The target is a DUF3630 domain-containing protein from Bacteroidota, possibly a single domain of a longer chain.

Target sequence: MKPKLEIDKGWTEAIIDDDCGFDKFYKVAHILETNFNLIFTNKLNHFDIIYWDFDFKGSKLVLSYNIYLGISISPLAFKESTLADNNAAEEIGTLLFQKLLNLD

Starting binder: MSAKELRKKAKKMLKKEFRDVGIFIYLAEKNPTVPQETIEKLFKLYGEAANLRAIVLSVDSAEELEEALKELRKVVEEREKIEAAQ

In silico complex, binder last:
Amino acid sequence: MKPKLEIDKGWTEAIIDDDCGFDKFYKVAHILETNFNLIFTNKLNHFDIIYWDFDFKGSKLVLSYNIYLGISISPLAFKESTLADNNAAEEIGTLLFQKLLNLD
Amino acid sequence: MSAKELRKKAKKMLKKEFRDVGIFIYLAEKNPTVPQETIEKLFKLYGEAANLRAIVLSVDSAEELEEALKELRKVVEEREKIEAAQ
């Protein structure tokens, strides 16, 4: 099972959950920390928007929440992302998505 | 265009705008050269998009939806203008 991928903008955005509250963001972040040993930095929490940065396999990625868009993972470099960055976003997004399905 | 088609177009445009303004806010917050006034303008534009979303979801007529789309295009254009100035 794979998450929906948005690639039309020139980078990979792995859609983890497109209709959820901010409480799920913190659950997802906790899973990434505890099951994948990831460390979040540069944490931005601003009303309906949450952007937390992390490194995965040498790529800089961001876990994003927006009340109107849900939770996603994308390369921090966005338009300037490399193939490796985009592959890393897809990989961790897929692993996270599969973990979430197994917890339900 | 029918009201149904206009609503679908407006919803798609709103999703893109929330994504684009959110990314820009995130990047602006991390850049110390961006004035706080600019960040405040971006949050104001985010709020205007949120208000337009509420209108798009609640109105029934093609005329009301066309007006909402016109206002949304203004929000998008103002954000793009701020981006270009950075």
């Amino acid at each position: 099972m794979k998450p929906k991928l948005e690639i039309d903008k020139g980078w990979t955005e792995a859609i983890i959950d497109d209709d959820c509250g901010f409480d799920k963001f913190y659950k997802v972040a906790h899973i990434l920390e505890t099951n994948f040993n990831l460390i979040f930095t540069n944490k931005l929490n601003h009303f309906d928007i949450i952007y937390w940065d992390f490194d995965f396999k040498g790529s800089k990625l961001v876990l994003s929440y927006n009340i109107y868009l849900g939770i996603s993972i994308s390369p921090l470099a966005f338009k300037e992302s490399t193939l490796a960055d985009n592959n890393a976003a897809e990989e961790i997004g897929t692993l996270l998505f599969q973990k979430l399905l197994n917890l339900d | 265009m029918s009201a149904k088609e206009l609503r679908k177009k407006a919803k798609k445009m709103l999703k893109k705008e929330f994504r684009d303004v959110g990314i820009f806010i995130y990047l602006a917050e991390k850049n110390p050269t961006v004035p706080q006034e600019t960040i405040e303008k971006l949050f104001k534009l985010y709020g205007e998009a949120a208000n337009l979303r509420a209108i798009v979801l609640s109105v029934d007529s093609a005329e009301e939806l066309e007006e909402a789309l016109k206002e949304l295009r203004k929000v998008v254009e103002e954000r793009e203008k701020i981006e270009a100035a950075q």

The site combines strand residues, including Leu44, His46, Tyr51, Asp53 and Asn66, with loop residues such as Lys9, Trp11, Tyr68 and Phe78. The binder meets it with two helices, the first supplying most of the contacts. All structures and binding outcomes here are computed, not measured. Each variant mutates the best binder so far, called the parent, and is compared with it.

What happens on mutating lysine 30 to isoleucine, in the first helix? The calculation disfavors it. Lys30 forms a salt bridge with target Asp53, whereas isoleucine finds no lasting partner, so the lost charge pair is the likely cost.

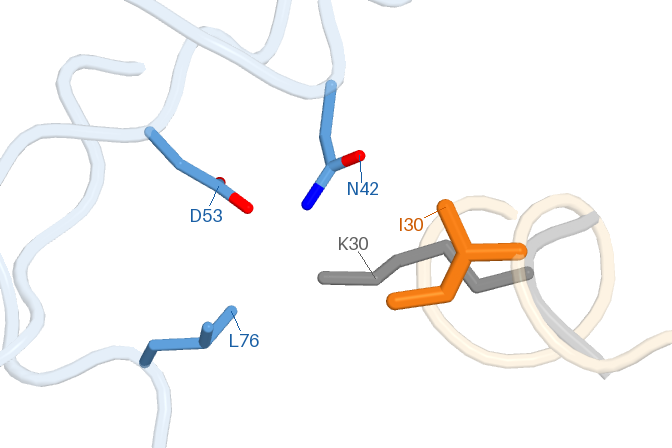
Lysine 30 to isoleucine near target Asp53, with the old side chain gray, the new one orange and target residues blue. Here and below, any dashes link polar atoms that lie close in one sampled model; some don't hold up in repeat predictions, and the text doesn't count them.

How does phenylalanine 18 to tyrosine, in the same helix, fare? Predicted binding is reduced. Phe18 rests against target Tyr68 and Leu69. The added hydroxyl may suit that nonpolar contact poorly, but the variant cannot be placed reliably, leaving the cause uncertain.

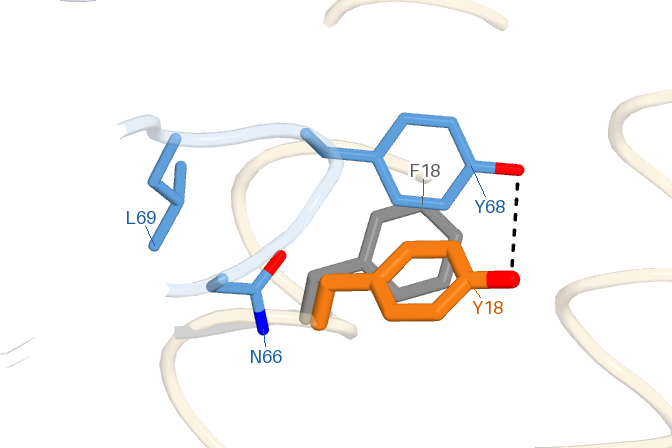
Phenylalanine 18 to tyrosine near target Tyr68 and Leu69.

What about isoleucine 25 to lysine with phenylalanine 43 to tryptophan, one in each helix? The pair underperforms in silico. Position 25 goes from grazing target Ile49 to grazing His46, while the larger ring at 43 keeps target His46 and trades Phe47 for Ile49. These shifts offer no clear explanation.

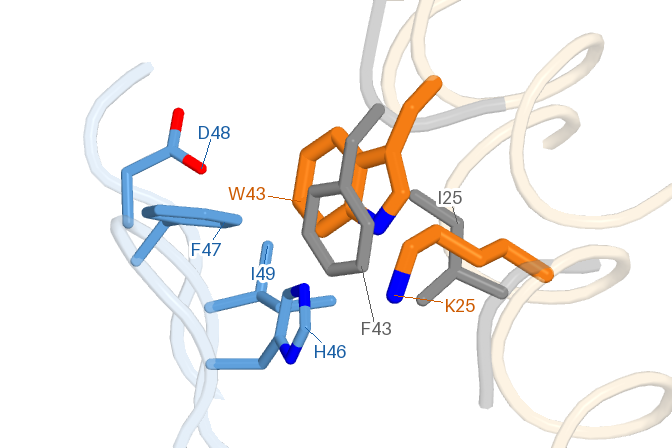
Isoleucine 25 to lysine and phenylalanine 43 to tryptophan near target His46, Phe47 and Ile49.

And if arginine 19 to isoleucine accompanies phenylalanine 43 to tryptophan? This is computed to be unfavorable. Arg19 pairs with target Glu13 but also sits near the positive Lys9, and isoleucine can make neither charge interaction. With no dependable model of the complex, the blame cannot be assigned.

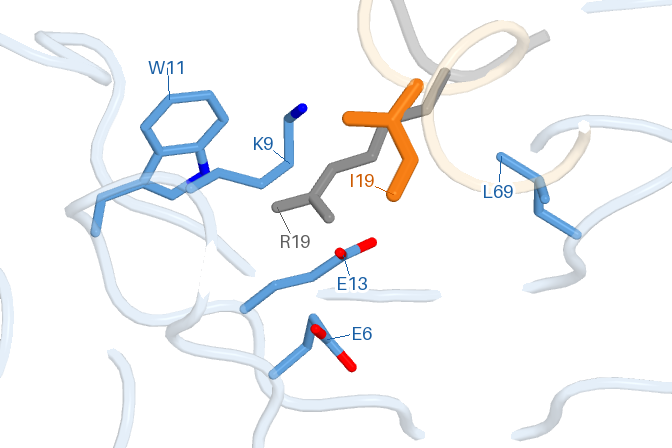
Arginine 19 to isoleucine near target Lys9, Glu13 and Leu69.

What follows from glycine 22 to serine with alanine 50 to glycine? Predicted binding is improved, and this variant becomes the parent. Gly22 only brushes the target, whereas serine hydrogen-bonds to its Tyr51 and Asn66. In the second helix, Gly50 gives up most of alanine's contact with target Tyr68. The new bonds are a plausible source of the gain, though neither mutation is tested alone.

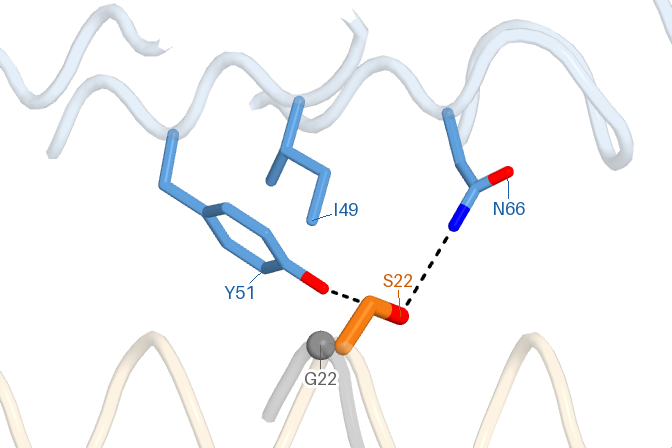
Glycine 22 to serine near target Ile49, Tyr51 and Asn66.

How does the new parent take lysine 15 to asparagine with phenylalanine 18 to lysine? The calculation strongly disfavors them, and yields no trustworthy binding mode. Removing Lys15 might ease repulsion from target Lys4, but Lys18 substitutes a charge for the ring that lay against Tyr68 and Leu69, perhaps at greater cost.

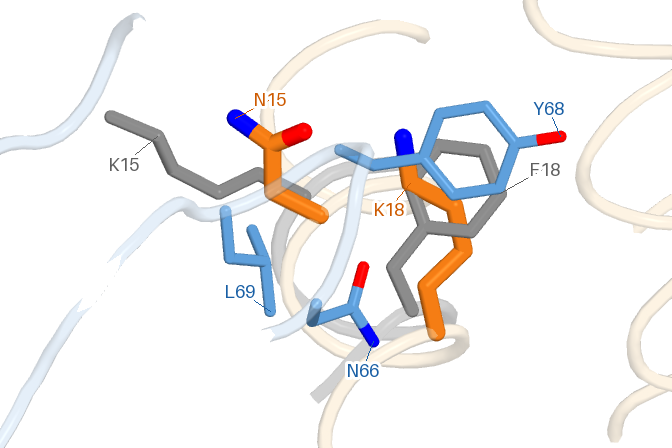
Lysine 15 to asparagine and phenylalanine 18 to lysine, with target Tyr68 and Leu69.

What do arginine 19 to serine and phenylalanine 43 to leucine do? They are predicted to strengthen binding, and both are carried forward. Ser19 gives up the salt bridge to target Glu13 and the contact with Leu69, but hydrogen-bonds to Lys9, where arginine brought a like charge. That relief may outweigh the losses. Leu43 touches target His46 as phenylalanine did, and its share is unknown.

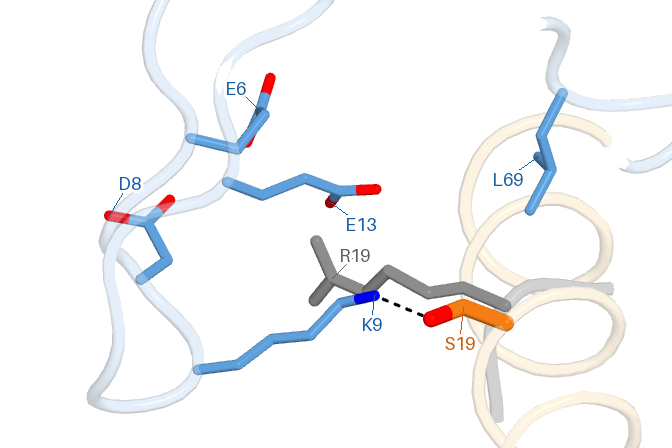
Arginine 19 to serine near target Lys9 and Glu13.

Where do tyrosine 26 to phenylalanine and leucine 43 to lysine lead? This variant underperforms in silico. Tyr26, in the first helix, lies against target Leu44, Tyr51, Val62 and Phe78 and hydrogen-bonds to Asp53. Phenylalanine picks up Leu76 but loses Val62 and Asp53, while Lys43 still touches target His46. The missing hydroxyl or the new charge could be responsible.

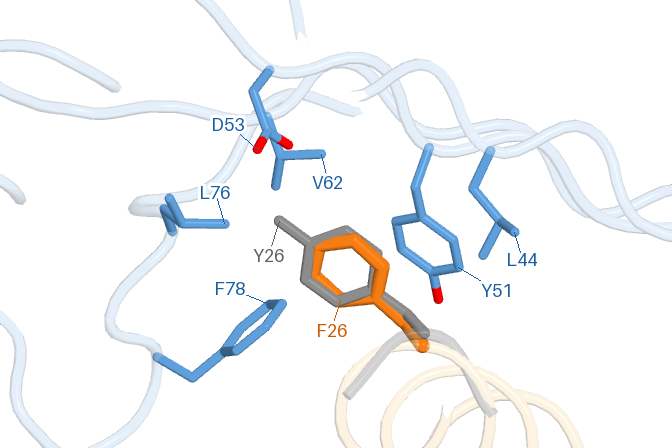
Tyrosine 26 to phenylalanine near target Leu44, Tyr51, Asp53 and Phe78.

What if serine 19 to arginine and serine 22 to glycine restore the original residues? Predicted binding is reduced. Arg19 regains target Glu13 but again crowds Lys9 with positive charge. Gly22 bonds to target Tyr51 through its backbone but loses Asn66. At least one serine therefore appears useful.

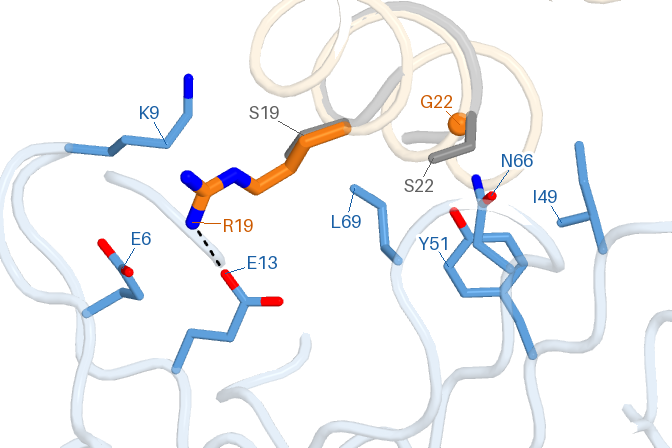
Serine 19 to arginine and serine 22 to glycine near target Lys9, Glu13, Tyr51 and Asn66.

What is the effect of tyrosine 46 to phenylalanine, in the second helix? It is favored by the calculation and joins the parent. The ring loses its hydrogen bond to target Asn66, but keeps its packing against Asp48, Ile49, Asn66 and Tyr68 and adds Ile67. The backbone of binder Phe18 now bonds to Asn66, and binder Ile25 meets Ile49. Dropping the hydroxyl seems to let the surfaces settle together.

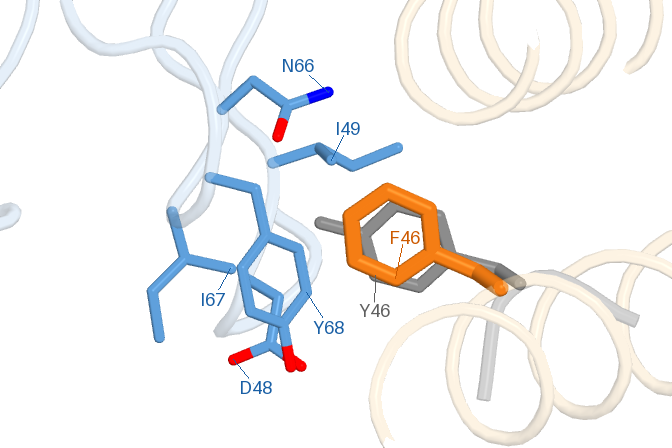
Tyrosine 46 to phenylalanine near target Ile49, Asn66, Ile67 and Tyr68.

How about isoleucine 23 to lysine, in the first helix? It is predicted to weaken binding. Lysine retains contact with target Trp11 and Phe78, and even adds a salt bridge to Glu13 and a backbone hydrogen bond to Tyr51. The contacts do not explain the decline, although partly shielding a charge from water beside aromatic rings could be costly.

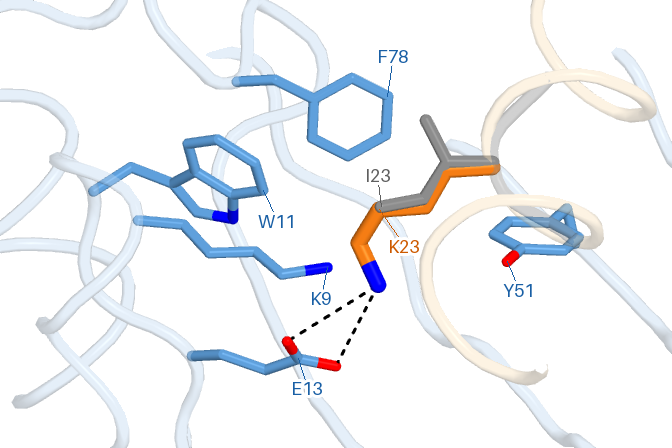
Isoleucine 23 to lysine near target Trp11, Glu13 and Phe78.

What comes of phenylalanine 18 to lysine with glutamate 29 to arginine? The result is computed to be highly unfavorable. Lys18 still touches target Tyr68 and Leu69 but loses the backbone bond to Asn66. Arg29 preserves glutamate's contacts with target Leu44 and His46. Binder Ser22 and Tyr26 also lose packing, suggesting that the whole helix sits less snugly.

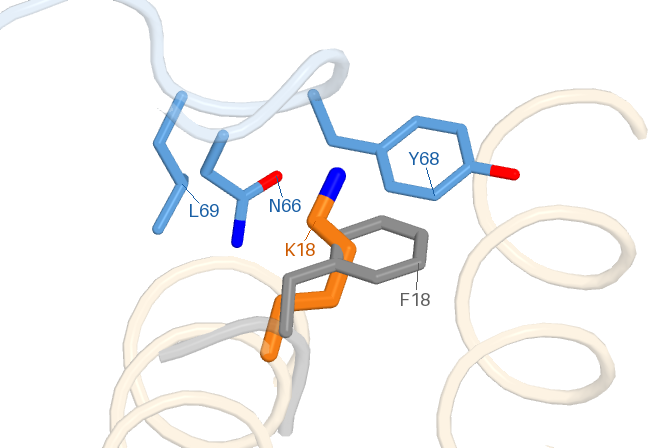
Phenylalanine 18 to lysine near target Asn66, Tyr68 and Leu69.

How do aspartate 20 to serine and tyrosine 26 to leucine compare? The calculation disfavors this pair. Position 20 has no stable target contact either way. Leu26 keeps target Tyr51 and Phe78 but no longer reaches Leu44, Val62 or Asp53, making its shorter reach the likelier cause.

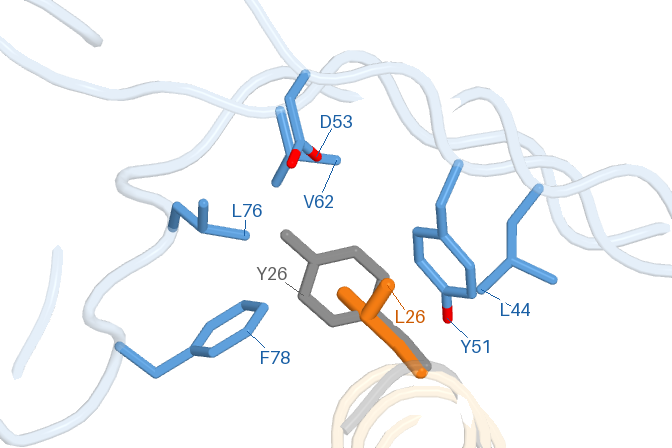
Tyrosine 26 to leucine near target Leu44, Tyr51, Asp53 and Val62.

And isoleucine 23 to phenylalanine with leucine 43 to lysine? Predicted binding is greatly reduced. Phe23 holds target Phe78 but loses Trp11, and binder Tyr26 loses packing against target Asp53 and Val62. Lys43 adds a hydrogen bond to target His46. The bulkier ring may displace the first helix, though lysine could contribute too.

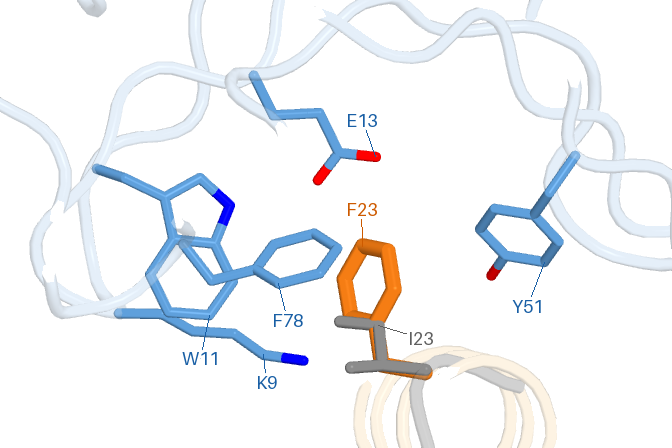
Isoleucine 23 to phenylalanine near target Trp11 and Phe78.

What results from glutamate 29 to aspartate with phenylalanine 46 to proline? The variant underperforms badly in silico, with no reliable placement. Aspartate may be too short for glutamate's hydrogen bond to target His46. Proline removes the ring that meets target Ile49 and Tyr68, and may also distort the second helix.

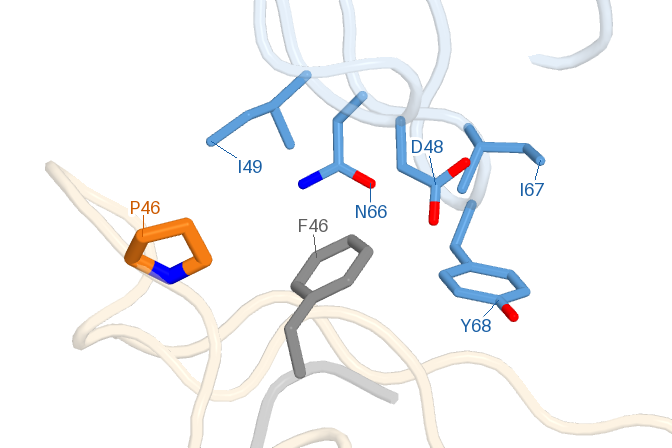
Phenylalanine 46 to proline near target Ile49 and Tyr68, with the variant laid onto the parent's pose.

What does phenylalanine 18 to methionine do? It is computed to be unfavorable. Methionine still lies against target Tyr68 and Leu69, but the backbone bond to Asn66 disappears. Being nonpolar is apparently not enough, and a rigid ring may position the helix better.

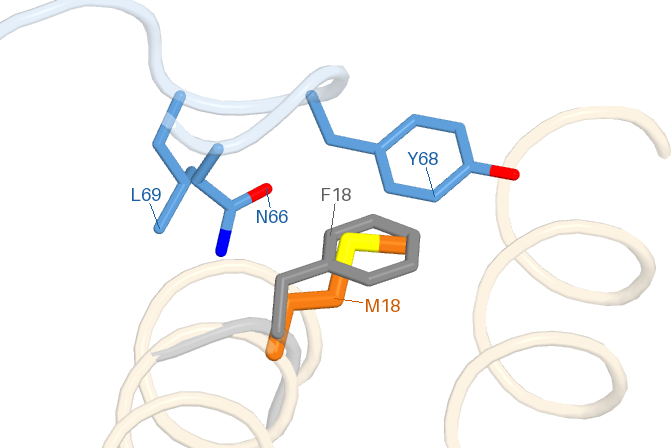
Phenylalanine 18 to methionine near target Asn66, Tyr68 and Leu69.

How does phenylalanine 18 to glutamine fare with serine 19 to methionine? Together they are predicted to weaken binding sharply. Gln18 keeps target Asn66 and Tyr68 but releases Leu69. Met19 touches target Leu69 and Lys9, yet loses serine's hydrogen bond. Each side chain probably suits its surroundings less well, one too polar and the other too greasy.

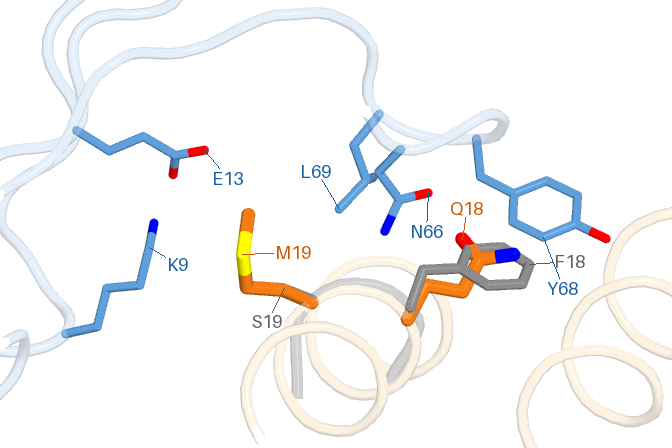
Phenylalanine 18 to glutamine and serine 19 to methionine near target Lys9, Tyr68 and Leu69.

What happens with tyrosine 26 to methionine and lysine 30 to arginine? Predicted binding is essentially unchanged, so the parent stays. Met26 keeps target Leu44, Tyr51 and Phe78 but loses Asp53 and Val62. Arg30 maintains the salt bridge to target Asp53 and adds a hydrogen bond to the backbone of Asn42, which may compensate.

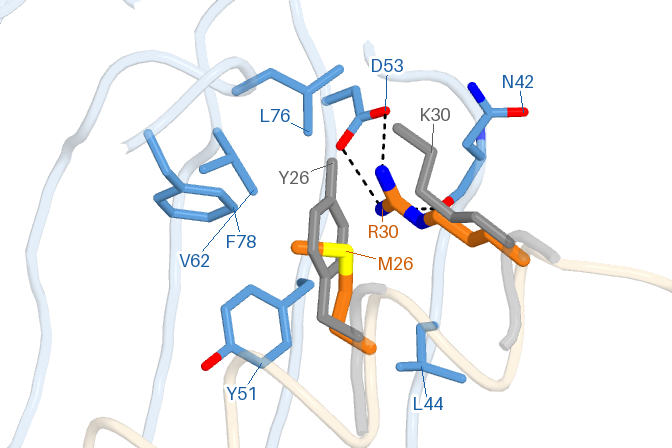
Tyrosine 26 to methionine and lysine 30 to arginine near target Asn42, Leu44, Tyr51 and Asp53.

The best design carries arginine 19 to serine, glycine 22 to serine, phenylalanine 43 to leucine, tyrosine 46 to phenylalanine and alanine 50 to glycine. It far outperforms the starting binder in silico, and its interface is modelled with confidence.

Final binder: MSAKELRKKAKKMLKKEFSDVSIFIYLAEKNPTVPQETIEKLLKLFGEAGNLRAIVLSVDSAEELEEALKELRKVVEEREKIEAAQ

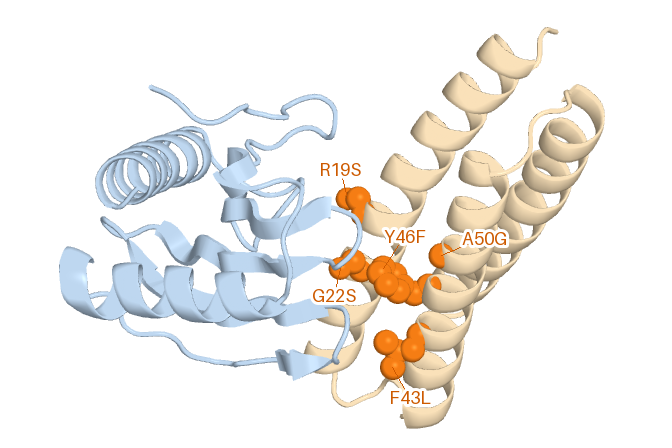
The final complex, with the target pale blue, the binder pale orange and side chains that differ from the start as orange spheres.

For this target, the predictions favor phenylalanine at binder positions 18 and 46, both against target Tyr68, and isoleucine at 23 against target Trp11 and Phe78. Position 26 appears to need a large side chain spanning target Leu44, Tyr51 and Phe78: tyrosine serves, and methionine matches it when accompanied by Arg30. Around these, the calculations favor small serines at 19 and 22, bonding to target Lys9 and Tyr51, and a positive residue at 30 for target Asp53. Binder Glu29 and Leu43 cover target His46, though their individual worth is untested.

The predictions argue against a ring hydroxyl at 18 or 46, a flexible or polar replacement at 18, and lysine at 23, even though it makes a salt bridge. On the evidence of paired mutations, they also discourage a positive charge at 19, a bulky ring at 23, a shorter side chain at 26, lysine or tryptophan at 43, and proline at 46.